# Reading a minibinder interface on mannose-6-phosphate isomerase

Target, mannose-6-phosphate isomerase (possibly a single domain): MKSGSLYKVGDNDQRPWGTWHVLDIGDSHVVKRIVVNPGERLSLQYHNHRSERWTAVSGHGIAEIDGTEHGLQVGHTVDIPLKATHRVSCTGDKPLVFIEIQYGELLDENDIIRLSDDYNRV

Starting minibinder, 73 residues: SPLLERLLREMAKNSPEDVRRAFEVAMRFMARDFEKEYGRPFTDEEVMMEVLGDKHVMEAFMQVMINYLEENH

The predicted pose of the binder on its target:
């Protein structure tokens, strides 16, 4: 079994809905800061090789996890089990910012299965 | 489950033919994912065994059906 991450600290990207930045990595974790612009949402997705924890640090949003909506505002935390479908939306006038901790033995930005995408990246 | 309730509502709004198509779309979607993941093609029976064996996979299957049915209204 291979462990580690295909990310590097400082990796980042501009996406249609906002941005993400890799803040820290280890043998079995990655920490990202994610910014979701007002009125935007990420693709509905799941991952085959990671689970996640999200903690909102600014703004307001909704986490949809396996079809159940969870409010996100400063200090709120949700867990996303391995293979659980999930999507986050920004619902306020300011960007939603959250910290995502990824857990897994091989962490890769390409480990994503999109079920629905406002920007047709399926 | 919330996805099951939502799926049942969508199925009630759609023809049996569209529901059958949604099921086939979800089967093909999951087969493609499993083939990439496990490095070999999966039969329909194998796909259903994986779907029935994990609640999150079942939820993903239902979500694909819902997406299809909502988009084809």
């Amino acid at each position: 079994m291979k462990s580690g991450s295909l990310y590097k600290v400082g990796d980042n990207d501009q996406r249609p809905w906002g941005t993400w930045h890799v803040l820290d990595i280890g043998d079995s974790h990655v920490v990202k800061r994610i910014v979701v612009n007002p009125g935007e949402r990420l693709s509905l997705q799941y991952h085959n090789h990671r689970s996640e924890r999200w903690t909102a640090v600014s703004g307001h949003g909704i986490a949809e996890i396996d079809g159940t909506e969870h409010g996100l505002q400063v200090g709120h935390t949700v867990d996303i089990p391995l293979k659980a479908t999930h999507r986050v939306s920004c619902t306020g006038d300011k960007p939603l910012v959250f910290i995502e901790i990824q857990y897994g033995e091989l962490l890769d930005e390409n480990d994503i299965i999109r079920l629905s995408d406002d920007y047709n990246r399926v | 489950s919330p996805l099951l309730e939502r799926l049942l509502r969508e199925m009630a709004k759609n023809s049996p033919e569209d529901v059958r198509r949604a099921f086939e779309v979800a089967m093909r979607f999951m087969a493609r994912d499993f083939e990439k993941e496990y490095g070999r093609p999966f039969t329909d029976e194998e796909v259903m065994m994986e779907v029935l064996g994990d609640k999150h996979v079942m939820e993903a299957f239902m979500q694909v059906m819902i997406n299809y049915l909502e988009e084809n209204h």

The target site combines strand residues, including Leu44, Tyr46, Glu64, Thr85 and Ile113 through Ser116, with loop residues such as Asn48, Asp66, Gly67 and Pro81 through Ala84. All structures and binding effects here are computed, and only experiments could confirm them.

Each mutant is built on and compared with the template, the best design so far. Substitutions are always in the binder.

## 1. Position 63

Problem: The starting design has no reliable docked position, so its contacts are unknown. What does glutamate in place of Gln63, on helix 4, do?

Solution: It is expected to hurt. The mutant also docks uncertainly, leaving no contacts to explain why.

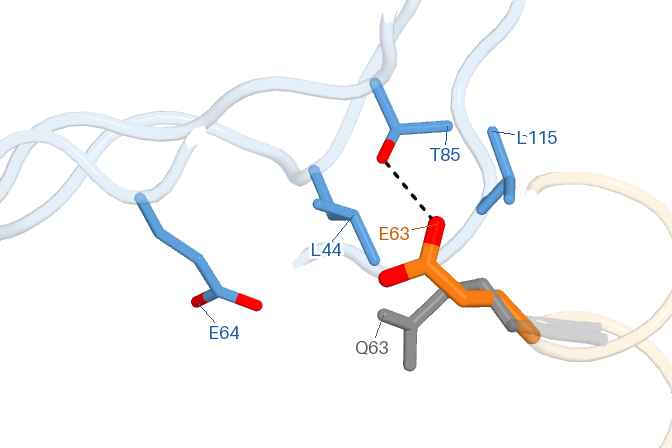
Glutamate (orange) in place of Gln63 (gray), with target Leu44, Glu64, Thr85 and Leu115 (blue). Each close-up shows one of several predicted models, with close polar atoms joined by dashes; the text counts only contacts that most of the models share.

## 2. Position 56

Problem: How does glutamate in place of His56, also on helix 4, fare?

Solution: The mutant underperforms in silico. Its placement remains unresolved, as does the cause.

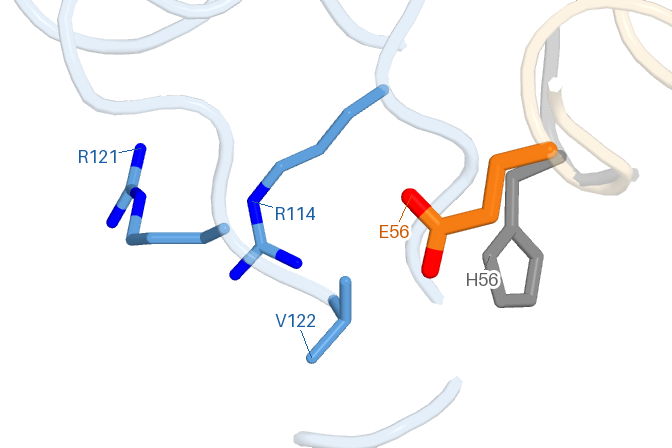
Glutamate in place of His56, with target Arg114, Arg121 and Val122, the template overlaid on the mutant's pose.

## 3. Positions 30, 33 and 37

Problem: Helix 2 receives tyrosine in place of Met30, leucine in place of Asp33 and serine in place of Glu37. What follows?

Solution: This is a poorer predicted binder. Docking stays uncertain, and no single substitution can be blamed.

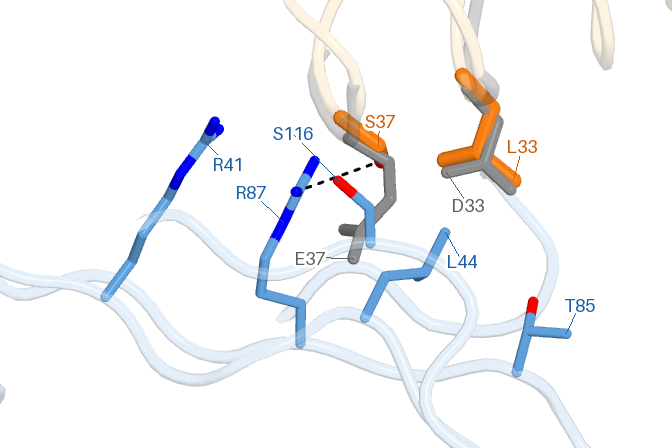
Leucine and serine in place of Asp33 and Glu37, with target Arg41, Leu44 and Arg87, the template overlaid on the mutant's pose.

## 4. Positions 2, 38 and 56

Problem: What about arginine in place of Pro2 (helix 1), aspartate in place of Tyr38 (helix 2) and glutamate in place of His56?

Solution: The mutant is expected to be a weaker binder. It offers no dependable contacts to interpret.

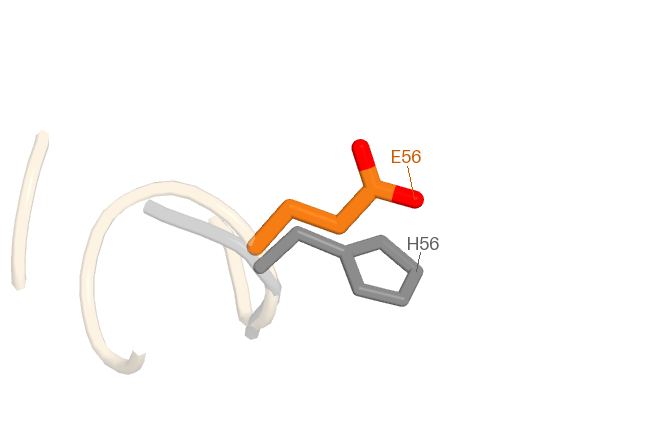
Glutamate in place of His56, with no target residue nearby, the template overlaid on the mutant's pose.

## 5. Position 57

Problem: Glutamate in place of Val57 swaps a small hydrophobic side chain on helix 4 for a charged one. Does it help or hurt?

Solution: It is expected to hurt, for reasons the unsettled docking cannot reveal. The starting design remains the template.

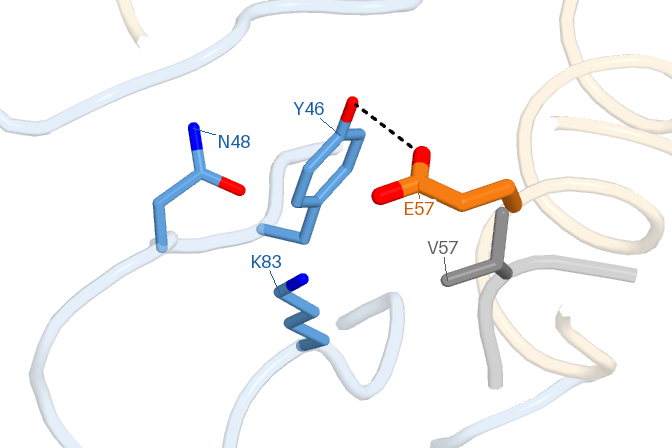
Glutamate in place of Val57, with target Tyr46, Asn48 and Lys83.

## 6. Position 59

Problem: Phenylalanine in place of Glu59 swaps a charge on helix 4 for an aromatic ring. Does it help or hurt?

Solution: The mutant is a far better predicted binder and becomes the template. It adopts a well-defined position, with Phe59 against target Asp66. The old glutamate probably repelled that aspartate, whereas a neutral ring can rest beside it.

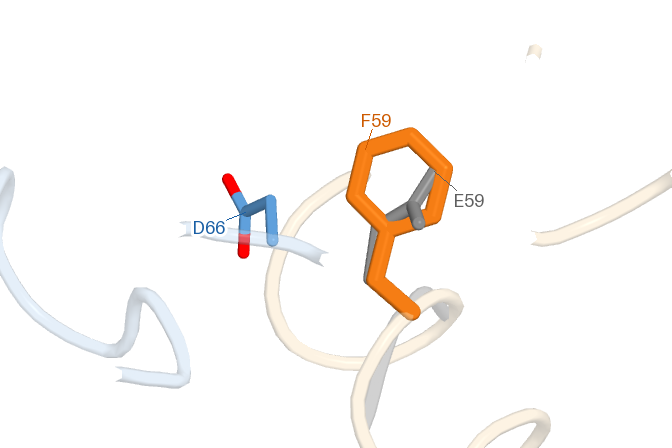
Phenylalanine in place of Glu59, with target Asp66.

## 7. Positions 63 and 67

Problem: On helix 4, Gln63 touches target Leu44 and Leu115, and Asn67 hydrogen-bonds to the latter's backbone. What happens with glutamate in place of Gln63 and leucine in place of Asn67?

Solution: The mutant outperforms the template in silico, and both substitutions carry forward. Leu67 lies against target Leu115 and Ser116, and binder Phe29 gains contact with target Arg114. Glu63 hydrogen-bonds to target Thr85 but sits near the like charge of target Glu64. Leucine's hydrophobic contact may outweigh that repulsion, though this pair alone cannot assign credit.

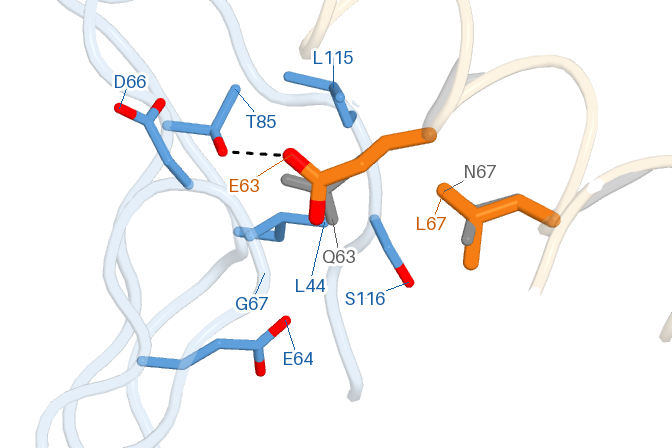
Glutamate and leucine in place of Gln63 and Asn67, with target Glu64, Thr85, Leu115 and Ser116.

## 8. Position 67

Problem: Leu67 touches target Leu115 and Ser116. What does asparagine in place of Leu67 do while Glu63 stays?

Solution: It is expected to hurt. The hydrogen bond to the target backbone returns and Glu63 reaches target Leu44, but Phe29 loses target Arg114. This isolates position 67, suggesting that nonpolar packing is worth more here than that hydrogen bond.

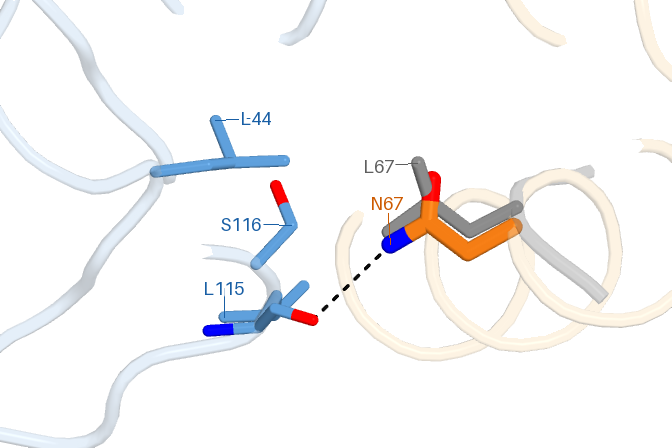
Asparagine in place of Leu67, with target Leu44, Leu115 and Ser116.

## 9. Positions 56 and 59

Problem: His56 hydrogen-bonds to target Asp66 and rests against target Pro81, Lys83 and Ala84. Phe59 touches the same aspartate. How does glutamate in place of both His56 and Phe59 fare?

Solution: The mutant is expected to be a much weaker binder and no longer docks reliably. Two carboxylates near target Asp66 probably repel it, consistent with mutants 2 and 6.

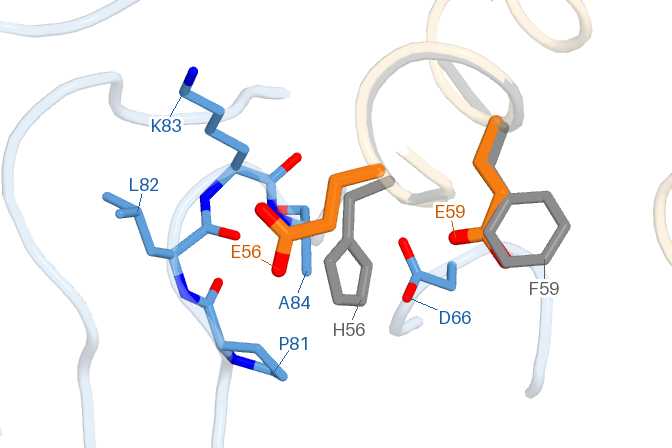
Glutamates in place of His56 and Phe59, with target Asp66 and Pro81 through Ala84, the mutant overlaid on the template's pose.

## 10. Positions 2, 33 and 64

Problem: Pro2 grazes target Gly67 and Thr68. Asp33 hydrogen-bonds to target Tyr46 and Asn48 and touches target Ile113, while Val64, on helix 4, meets target Leu115. What comes of lysine in place of Pro2 and tryptophan in place of both Asp33 and Val64?

Solution: The mutant underperforms heavily in silico, and its placement becomes uncertain. The bulky rings may crowd the interface and sacrifice the aspartate's hydrogen bonds, but the three effects cannot be separated.

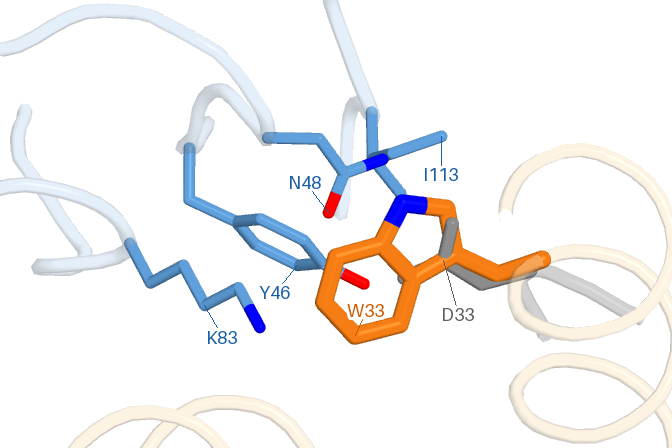
Tryptophan in place of Asp33, with target Tyr46, Asn48, Lys83 and Ile113.

## 11. Positions 37, 59 and 63

Problem: Glu37 touches target Asn48 and hydrogen-bonds to target His49, Phe59 meets target Asp66, and Glu63 bonds to target Thr85 near target Glu64. What comes of glutamine in place of Glu37, tryptophan in place of Phe59 and tyrosine in place of Glu63?

Solution: The mutant is expected to be a stronger binder, and all three substitutions enter the template. Gln37 hydrogen-bonds to target Asn48, and Trp59 stays against target Asp66. Tyr63 spreads across target Leu44, Thr85 and Leu115 and hydrogen-bonds to target Glu64. Elsewhere, Val57 gains target Lys83 while Leu67 loses target Ser116. Turning a repulsion into a hydrogen bond plausibly contributes, although no substitution is isolated.

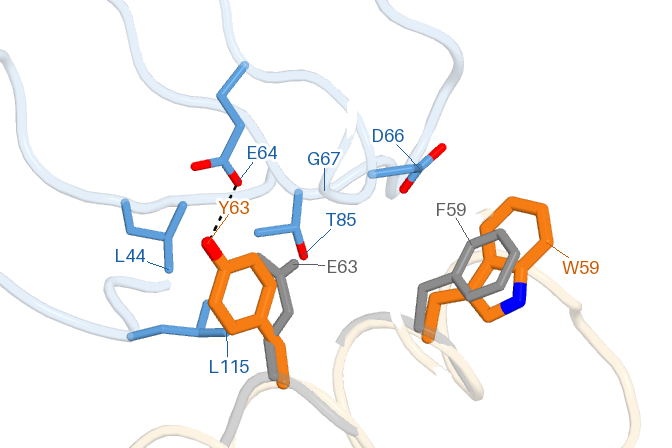
Tyrosine and tryptophan in place of Glu63 and Phe59, with target Leu44, Glu64, Asp66, Thr85 and Leu115.

## 12. Positions 2 and 33

Problem: Pro2 rests on target Gly67, and Asp33 bonds to target Tyr46 and Asn48. What about alanine in place of Pro2 and proline in place of Asp33?

Solution: This is a far poorer predicted binder, with no settled docking. Proline cannot make those hydrogen bonds and may distort helix 2, though the alanine could also contribute.

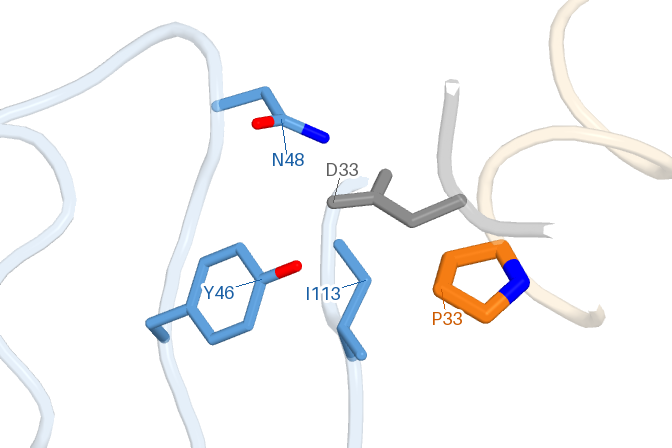
Proline in place of Asp33, with target Tyr46, Asn48 and Ile113.

## 13. Positions 2 and 54

Problem: Pro2 contacts target Gly67, and Asp54, in a binder loop, just brushes target Lys83. What do serine in place of Pro2 and arginine in place of Asp54 do?

Solution: Together they are expected to hurt greatly, and docking becomes unreliable. Such light contacts hardly explain so large an effect. Arginine might repel target Lys83, or proline might help start helix 1.

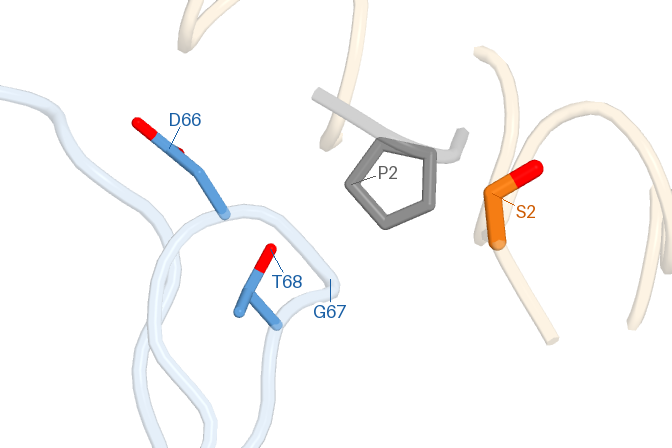
Serine in place of Pro2, with target Asp66, Gly67 and Thr68.

## 14. Positions 3 and 60

Problem: Leu3, on helix 1, touches target Asp66 and Gly67, and Ala60, on helix 4, meets target Tyr46. How do methionine in place of Leu3 and leucine in place of Ala60 fare?

Solution: The mutant is expected to be a far weaker binder and lacks a clear placement. Leucine may not fit where alanine approaches the tyrosine ring, but the methionine cannot be ruled out.

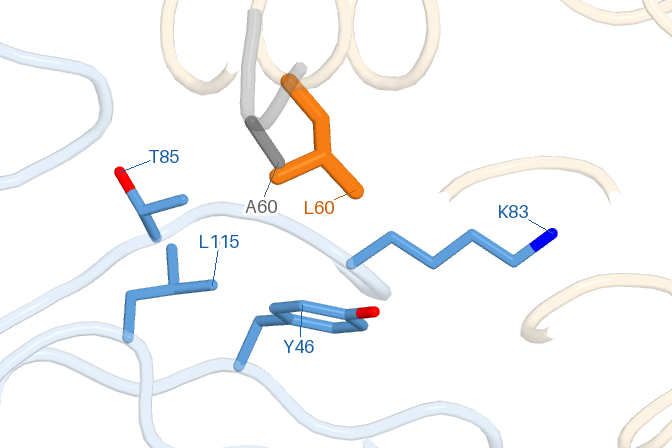
Leucine in place of Ala60, with target Tyr46, Lys83, Thr85 and Leu115.

## 15. Positions 37 and 63

Problem: Gln37 hydrogen-bonds to target Asn48, and Tyr63 to target Glu64. What happens with glutamate in place of both Gln37 and Tyr63?

Solution: The mutant underperforms in silico. Glu37 shifts to target His49. Glu63 still touches target Leu44 and Leu115 and bonds to target Thr85, but probably repels target Glu64. Since Trp59 is unchanged, at least one of Gln37 and Tyr63 matters to the prediction.

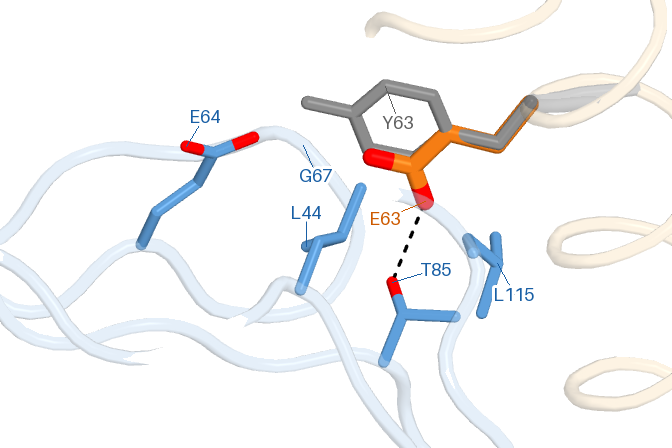
Glutamate in place of Tyr63, with target Leu44, Glu64, Thr85 and Leu115.

## 16. Position 29

Problem: Phe29, on helix 2, contacts target Tyr46, Ile113, Arg114 and Leu115. What does alanine in place of Phe29 do?

Solution: It is expected to hurt severely, leaving no trustworthy docked position. A methyl group presumably cannot cover the strand surface that the ring spans.

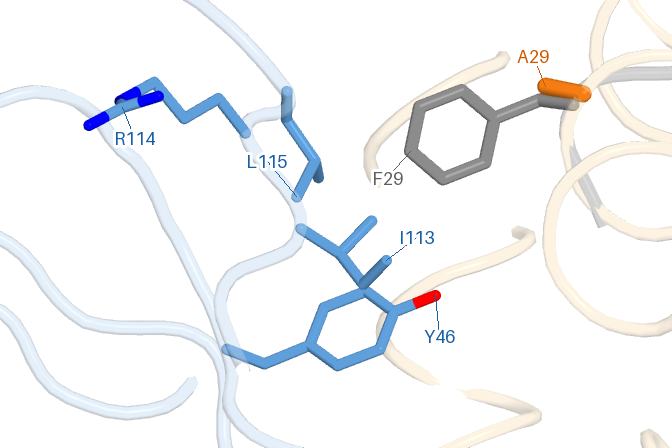
Alanine in place of Phe29, with target Tyr46 and Ile113 through Leu115, the mutant overlaid on the template's pose.

## What the predictions favor

The best design is mutant 11, a far better predicted binder than the start. It carries the substituted residues Gln37, Trp59, Tyr63 and Leu67, and its interface is modelled with confidence.

Final sequence: SPLLERLLREMAKNSPEDVRRAFEVAMRFMARDFEKQYGRPFTDEEVMMEVLGDKHVMWAFMYVMILYLEENH

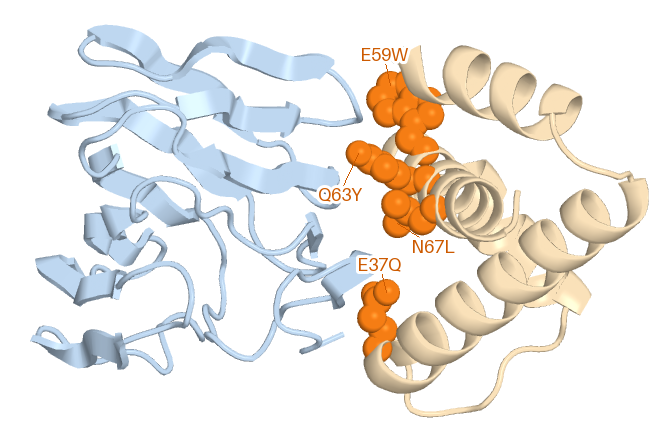
The final complex, with the target pale blue, the binder pale orange and side chains that differ from the start as orange spheres.

Helices 2 and 4 carry most of the interface. Single substitutions give the clearest preferences: phenylalanine at 29 over the target's strands, an aromatic ring at 59 beside target Asp66, and leucine at 67 against target Leu115.

Less directly, the predictions favor Tyr63 beside target Glu64, His56 bonding to target Asp66, Val57 against target Lys83, and polar Asp33 and Gln37 at target Asn48. They also favor keeping Ala60 and Val64 compact and retaining Pro2, Leu3 and Asp54, although these five change only in combination.

The predictions disfavor acidic side chains at 56, 57, 59 and 63, a small residue at 29 and, more tentatively, bulky hydrophobic residues or proline at 33.